Scientist: The target is a bacterial variant SH3 domain protein: MKTWKAITSHTTAYKNPIQLSKGEIVKLGNLAPEENWKDWIWAENDNQLGGWVPVQIIENLEDGKQALILENYSAKELDITKDELVIKIKSLNGWSWVRKISNNDEGWLPDEVLEIDINI

The starting design is an 83-residue minibinder: MPRIIVPVKGSTPPQVDRVIYPIALLVLNDDGNLRIRPEEMYRDGDELILRYEVLSRGKRYLFRLRIVDGLLIFDSYEEVPLR

This is the structural model for those sequences.
Amino acid sequence: MKTWKAITSHTTAYKNPIQLSKGEIVKLGNLAPEENWKDWIWAENDNQLGGWVPVQIIENLEDGKQALILENYSAKELDITKDELVIKIKSLNGWSWVRKISNNDEGWLPDEVLEIDINI
Amino acid sequence: MPRIIVPVKGSTPPQVDRVIYPIALLVLNDDGNLRIRPEEMYRDGDELILRYEVLSRGKRYLFRLRIVDGLLIFDSYEEVPLR
Repeated sequence: MKTWKAITSHTTAYKNPIQLSKGEIVKLGNLAPEENWKDWIWAENDNQLGGWVPVQIIENLEDGKQALILENYSAKELDITKDELVIKIKSLNGWSWVRKISNNDEGWLPDEVLEIDINI
Repeated sequence: MPRIIVPVKGSTPPQVDRVIYPIALLVLNDDGNLRIRPEEMYRDGDELILRYEVLSRGKRYLFRLRIVDGLLIFDSYEEVPLR
């Protein structure tokens, strides 16, 4: 199991990140993505709370306006300071869902915040 | 102004929103209950143009960010008409 280290701090931007359950139907945004962003789509729940969702975890419905959520997803980001250690649990589209070793808190971090810890 | 280290080739929409979110809070004098809906995001030369609807206010804003040496830097914003 590899350990990763934060090389800079990261602070959560959103206070209420979207939470989605497998099997949920969401409304999709109409945004035409810039080429570098084709792997993300805007989705909104029934309370008009929106968030960016990886395209790998949705299945578009026939109406082109809704999608089925294929796995549980949280847009929660992890608050972290430089030199803190994490374990990568999964990686997707330039982000990693990680667990902070110090307190087991979990969330997304952009991959550029992390480098592999080779202090052994 | 907030700075986010975002490579031009590797930027993602959540990273772009980290530049926009503090500015949107300031413009709206909001306590963090901001609800946004992105409507248009595109690159025009060395600028990134973002059109967002702010649902809590019924208003739409156009944000301009510049790409300088691999960083996204907030440039300006303006309120634009709904549709």

How does it sit?

Colleague: Its first helix and the preceding loop lie against target Trp37, Trp40, Trp52 and Trp95, while its second strand crosses target Trp42. All structures and outcomes here are computed, with verdicts resting on predicted interface scores instead of measured affinities.

Scientist: What does the swap D17P do? In the helix, binder Asp17 hydrogen-bonds to target Tyr14 and Trp52.

Colleague: It gives a predicted loss. Proline still touches target Tyr14 but cannot make either hydrogen bond, which probably contributes.

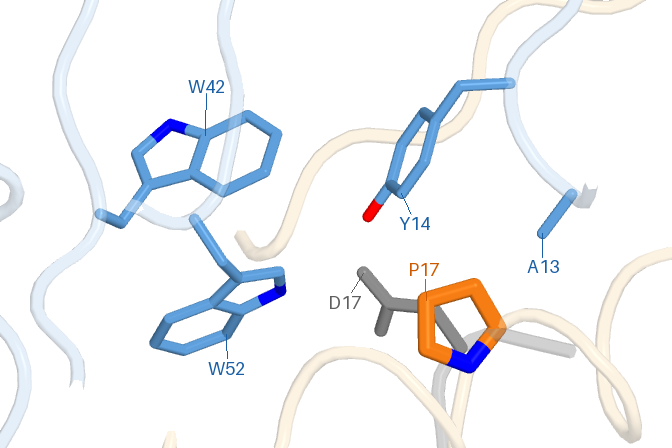
D17P beside target Tyr14 and Trp52, with the old side chain gray, the new one orange and target residues blue. These views use one predicted model apiece and draw its polar contacts as dashes; the discussion ignores those that don't recur across predictions.

Scientist: And R18T? Binder Arg18, also helical, hydrogen-bonds to target His10 and the Thr11 backbone, and forms a salt bridge with target Glu77.

Colleague: The predicted effect is strongly negative. No reliable pose emerges, perhaps because threonine has neither arginine's reach nor its charge.

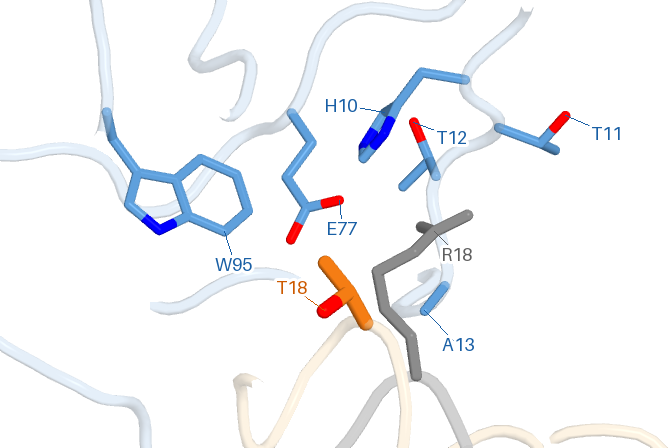
R18T overlaid on the starting pose, near target His10, Thr11 and Glu77.

Scientist: What about K9A? Binder Lys9, in the loop, only grazes target Asn36.

Colleague: It is expected to hurt badly. The binder cannot be placed confidently, which that faint contact does not explain.

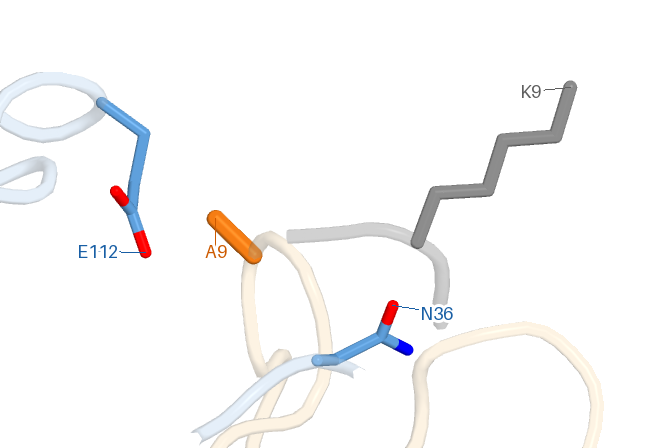
K9A overlaid on the starting pose, near target Asn36 and Glu112.

Scientist: How does R18E fare, replacing the arginine paired with target Glu77?

Colleague: It is far inferior by the score, with no dependable pose. Putting one negative charge beside another plausibly turns attraction into repulsion.

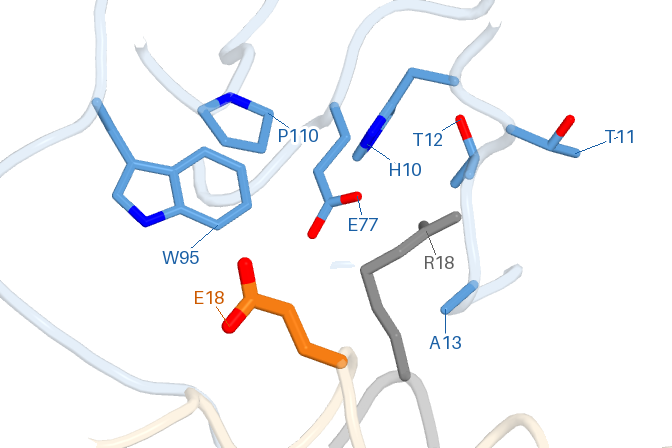
R18E overlaid on the starting pose, near target His10 and Glu77.

Scientist: Take Q15K+D17N+L48F. Binder Gln15 touches target Trp95 and Pro110 and hydrogen-bonds to Glu112. Binder Asp17 bonds to target Tyr14 and Trp52, and Leu48, on the binder's third strand, meets target Trp37.

Colleague: That is a large predicted gain, and this candidate becomes the current lead. Binder Lys15 forms a salt bridge with target Glu112, Asn17 keeps the bond to target Trp52, and Phe48 covers target Pro33, Glu34 and Trp37. Charge pairing and a broader ring may both help, but no swap is isolated.

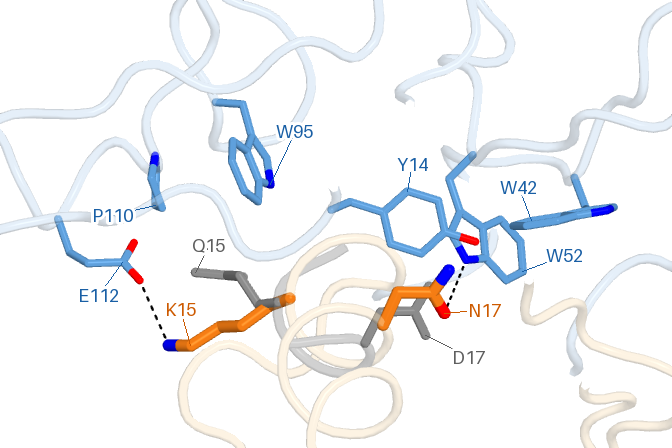
D17N and Q15K with target Tyr14, Trp52, Trp95 and Glu112.

Scientist: From there, R35K+E39R+R43K on the second strand? Binder Arg35 bonds to the target Gln48 backbone, Glu39 brushes target Asn30, and Arg43 pairs with target Glu34.

Colleague: The set is computed to be very unfavorable. Binder Lys43 keeps the salt bridge and Arg39 stays marginal, while Lys35 loses the backbone bond. That may matter, though the charge reversal could too.

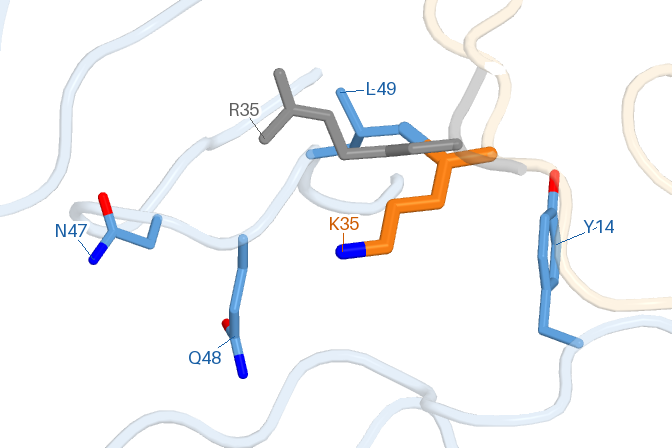
R35K with target Asn47, Gln48 and Leu49.

Scientist: What of S11M+P14V+R18E? Binder Ser11 makes a backbone hydrogen bond to target Trp37, Pro14 nestles among target Trp40, Trp52 and Trp95, and Arg18 pairs with target Glu77.

Colleague: The predicted effect is negative. Methionine and valine preserve those contacts. Binder Glu18 bonds to target Thr12 but sits near target Glu77, a likely repulsion, and binder Lys15 loses its salt bridge.

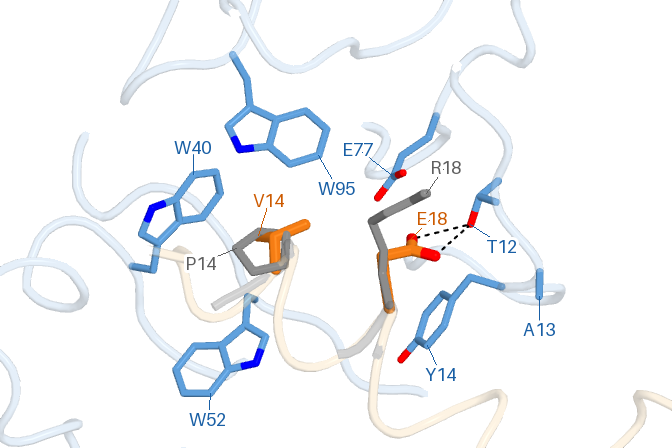
R18E and P14V with target Thr12, Trp40, Trp52, Glu77 and Trp95.

Scientist: And P14S alone, at the helix proline among those three tryptophans?

Colleague: A large predicted loss follows. Serine touches only target Trp95, and binder Asn17 loses its bond to target Trp52. A small polar group seems to fill this aromatic hollow poorly.

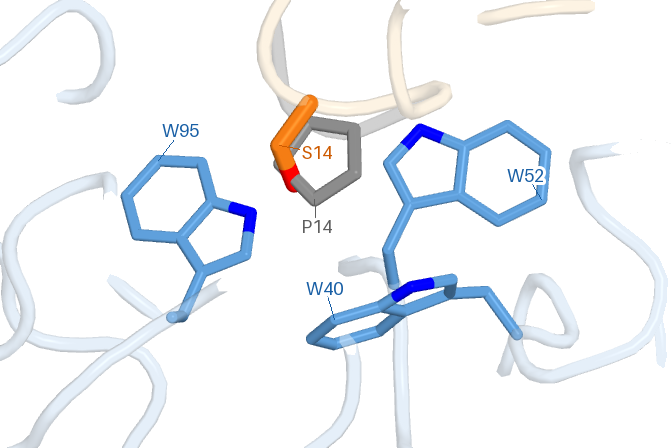
P14S with target Trp40, Trp52 and Trp95.

Scientist: What happens with P22Y? Binder Pro22, in the helix, has no lasting target contact.

Colleague: This candidate is superior by the score and becomes the current lead. The tyrosine rests against target Ala13, and binder Arg18 gains contacts with target Tyr14, although some second-strand packing is lost. Added surface may explain it, as may removing a proline from within the helix.

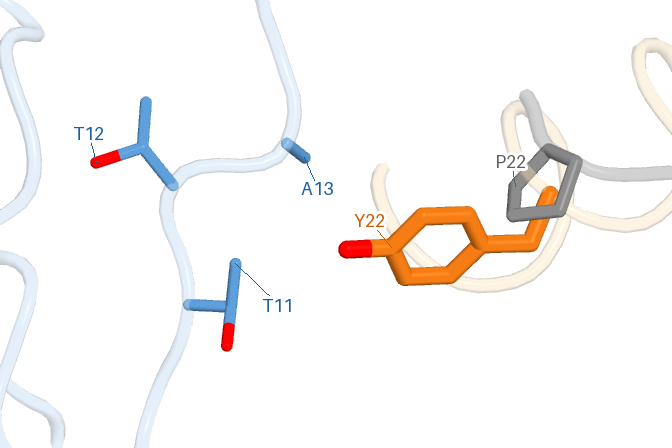
P22Y with target Thr11, Thr12 and Ala13.

Scientist: Now S11N+N17L+P38K? Binder Ser11 bonds through its backbone to target Asn36 and Trp37, Asn17 bonds to target Tyr14 and Trp52, and Pro38 lies against target Trp42.

Colleague: Together they are expected to hurt greatly, and the pose becomes uncertain. Leucine cannot supply asparagine's side-chain hydrogen bonds, one possible cause among the three swaps.

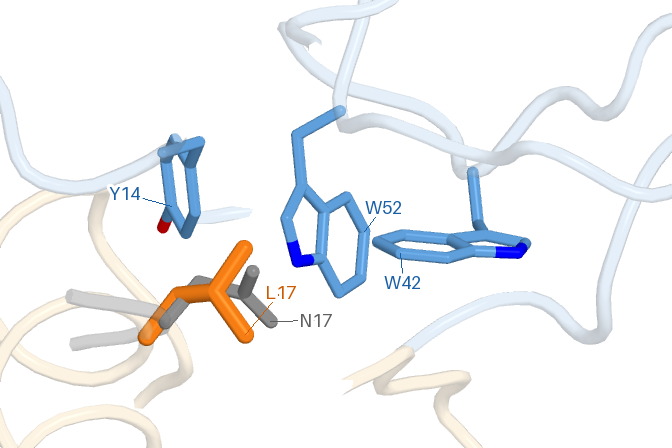
N17L overlaid on the lead's pose, near target Tyr14, Trp42 and Trp52.

Scientist: How about P13R? Binder Pro13, early in the helix, contacts target Trp37, Trp40 and Trp52.

Colleague: It is computed to be highly unfavorable, without a trustworthy placement. A long, charged side chain probably cannot reproduce the compact ring's fit.

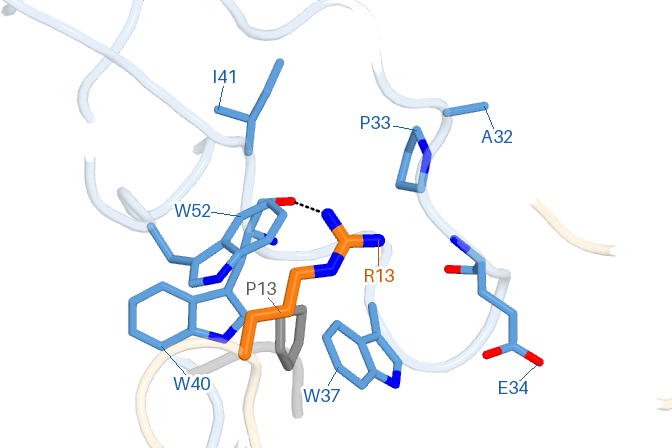
P13R with target Trp37, Trp40 and Trp52.

Scientist: And P13M+Y21T+M41V? Besides that proline, it changes binder Tyr21, against target Ala13 and Tyr14, and binder Met41, against target Ala32, Trp37 and Trp52.

Colleague: The predicted loss is large. Binder Met13 loses target Trp40, Thr21 loses target Tyr14, and Val41 touches target Leu31 and Trp37 but no longer Trp52. Thinner aromatic packing across the site is a plausible reason.

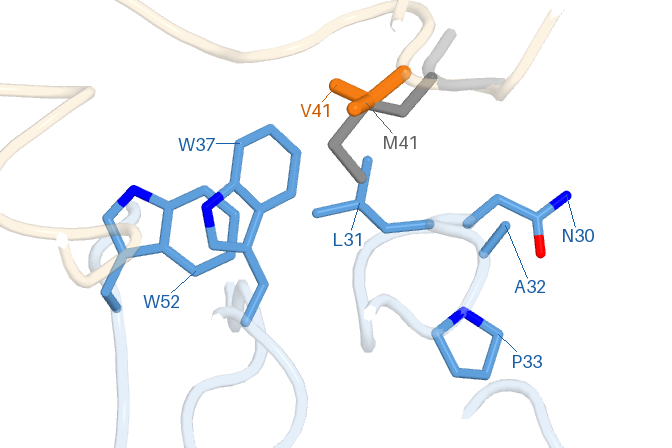
M41V with target Leu31, Ala32, Trp37 and Trp52.

Scientist: What does R18Y do? Binder Arg18 now engages target His10, Thr11, Ala13, Tyr14 and Glu77.

Colleague: By the score, it is inferior. Tyrosine keeps the bond to the target Thr11 backbone and touches target Thr12, but lacks the salt bridge, so it apparently replaces arginine only in part.

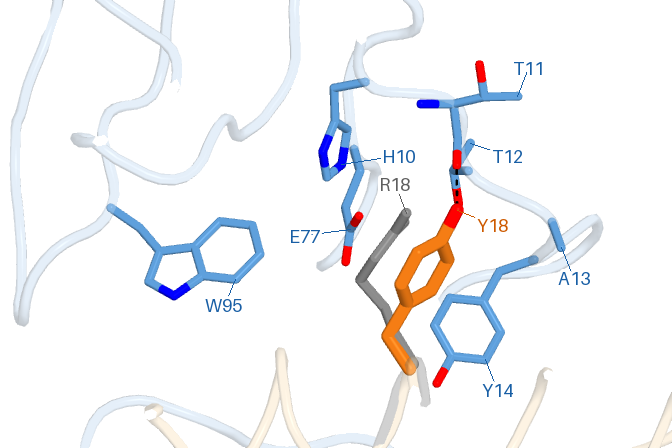
R18Y with target His10, Thr11, Thr12 and Glu77.

Scientist: Consider P13Y+Y21F+Y52V. Binder Pro13 sits among the target tryptophans, Tyr21 meets target Ala13 and Tyr14, and third-strand Tyr52 skims target Trp52.

Colleague: The predicted effect is sharply negative, leaving no convincing pose. Tyrosine may be too bulky for the proline's place, though the other swaps could contribute.

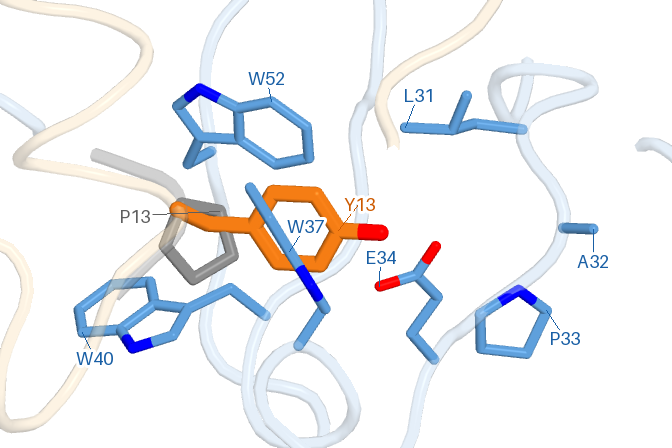
P13Y with target Trp37, Trp40 and Trp52.

Scientist: And P14L+P38F+Y42V? Binder Pro14 contacts target Trp40, Trp52 and Trp95, Pro38 meets target Trp42, and Tyr42 hardly reaches target Pro33.

Colleague: This candidate is far inferior by the score. Binder Leu14 keeps those tryptophans, Phe38 adds target Asn30 and Trp52, and Val42 makes no consistent contact. Binder Met41 loses target Trp52, so extra bulk may disturb the fit, but the contacts give no clear explanation.

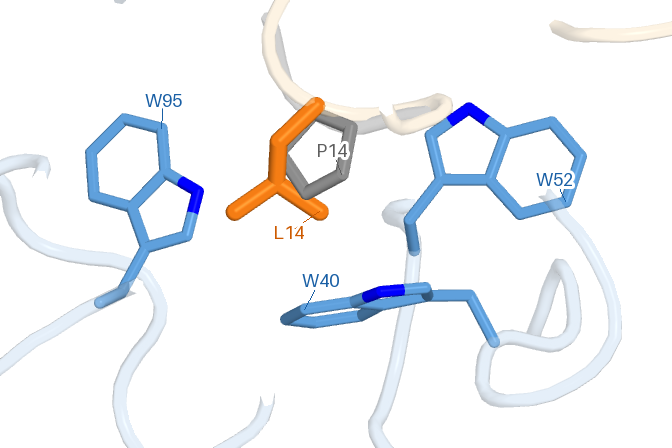
P14L with target Trp40, Trp52 and Trp95.

Scientist: What about V16P+Y22P+F48L? Binder Val16 touches target Trp37, Tyr22 touches target Ala13, and Phe48 spans target Pro33, Glu34 and Trp37.

Colleague: They bring a steep predicted loss and no settled pose. Two adopted swaps are undone, and the prolines could distort the helix.

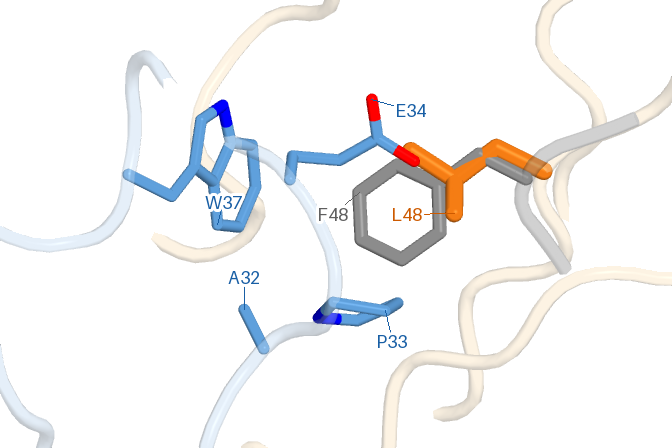
F48L overlaid on the lead's pose, near target Pro33, Glu34 and Trp37.

Scientist: How does N17I+R37Q+M41S fare? Binder Asn17 bonds to target Tyr14 and Trp52, Arg37 lies on target Trp42 and pairs with Glu44, and binder Met41 contacts target Ala32, Trp37 and Trp52.

Colleague: It is computed to be strongly unfavorable, and its placement is unreliable. Hydrogen bonding, charge and nonpolar bulk are removed together, and any could matter.

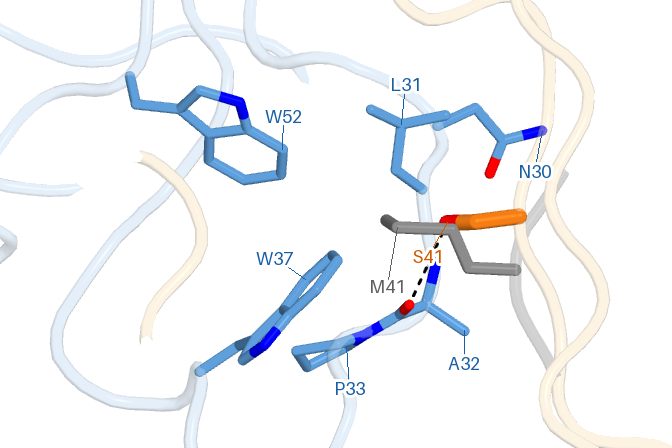
M41S with target Ala32, Trp37 and Trp52.

Scientist: And P14N, at the proline against target Trp40, Trp52 and Trp95?

Colleague: It is expected to hurt considerably. Asparagine still touches target Trp40 and Trp95, but trades packing against Trp52 for a bond to its backbone. As with serine, polarity seems a poor substitute for proline's fit.

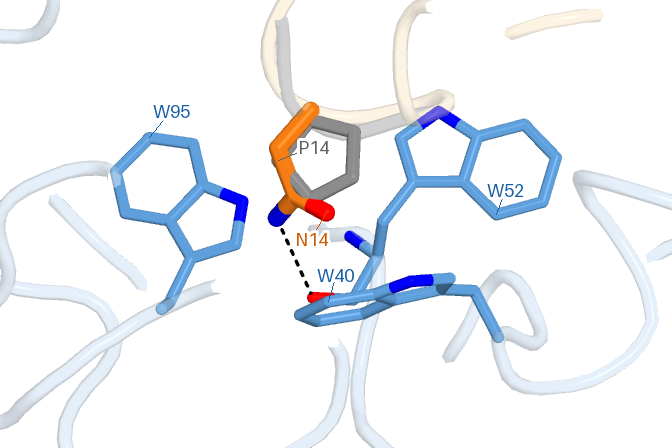
P14N with target Trp40, Trp52 and Trp95.

Scientist: Which design is best overall?

Colleague: The one carrying Q15K+D17N+P22Y+L48F, far superior to the start by the score, with a confidently predicted interface: MPRIIVPVKGSTPPKVNRVIYYIALLVLNDDGNLRIRPEEMYRDGDEFILRYEVLSRGKRYLFRLRIVDGLLIFDSYEEVPLR

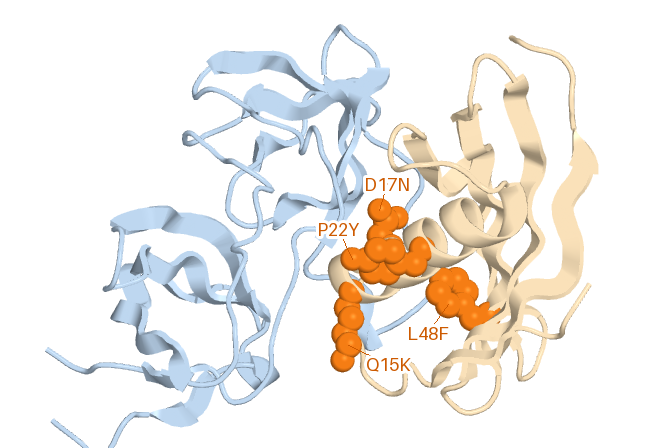
The final complex, with the target pale blue, the binder pale orange and changed side chains as orange spheres.

Scientist: What does this target want from a binder?

Colleague: The predictions favor compact prolines at binder positions 13 and 14 against the target tryptophans, and arginine at 18 reaching target His10 and Glu77. Single swaps support each, as they do tyrosine over proline at 22 and, for unclear reasons, lysine over alanine at 9.

Mostly from combined swaps, they also favor a hydrogen-bonding side chain at 17, lysine at 15 facing target Glu112, and nonpolar Met41 and Phe48 around target Trp37. The best design keeps Tyr21 against target Tyr14, and second-strand arginines paired with target Glu34 and Glu44. The predictions argue against long or bulky residues at 13, polar ones at 14, proline at 17, and removing or reversing the positive charge at 18.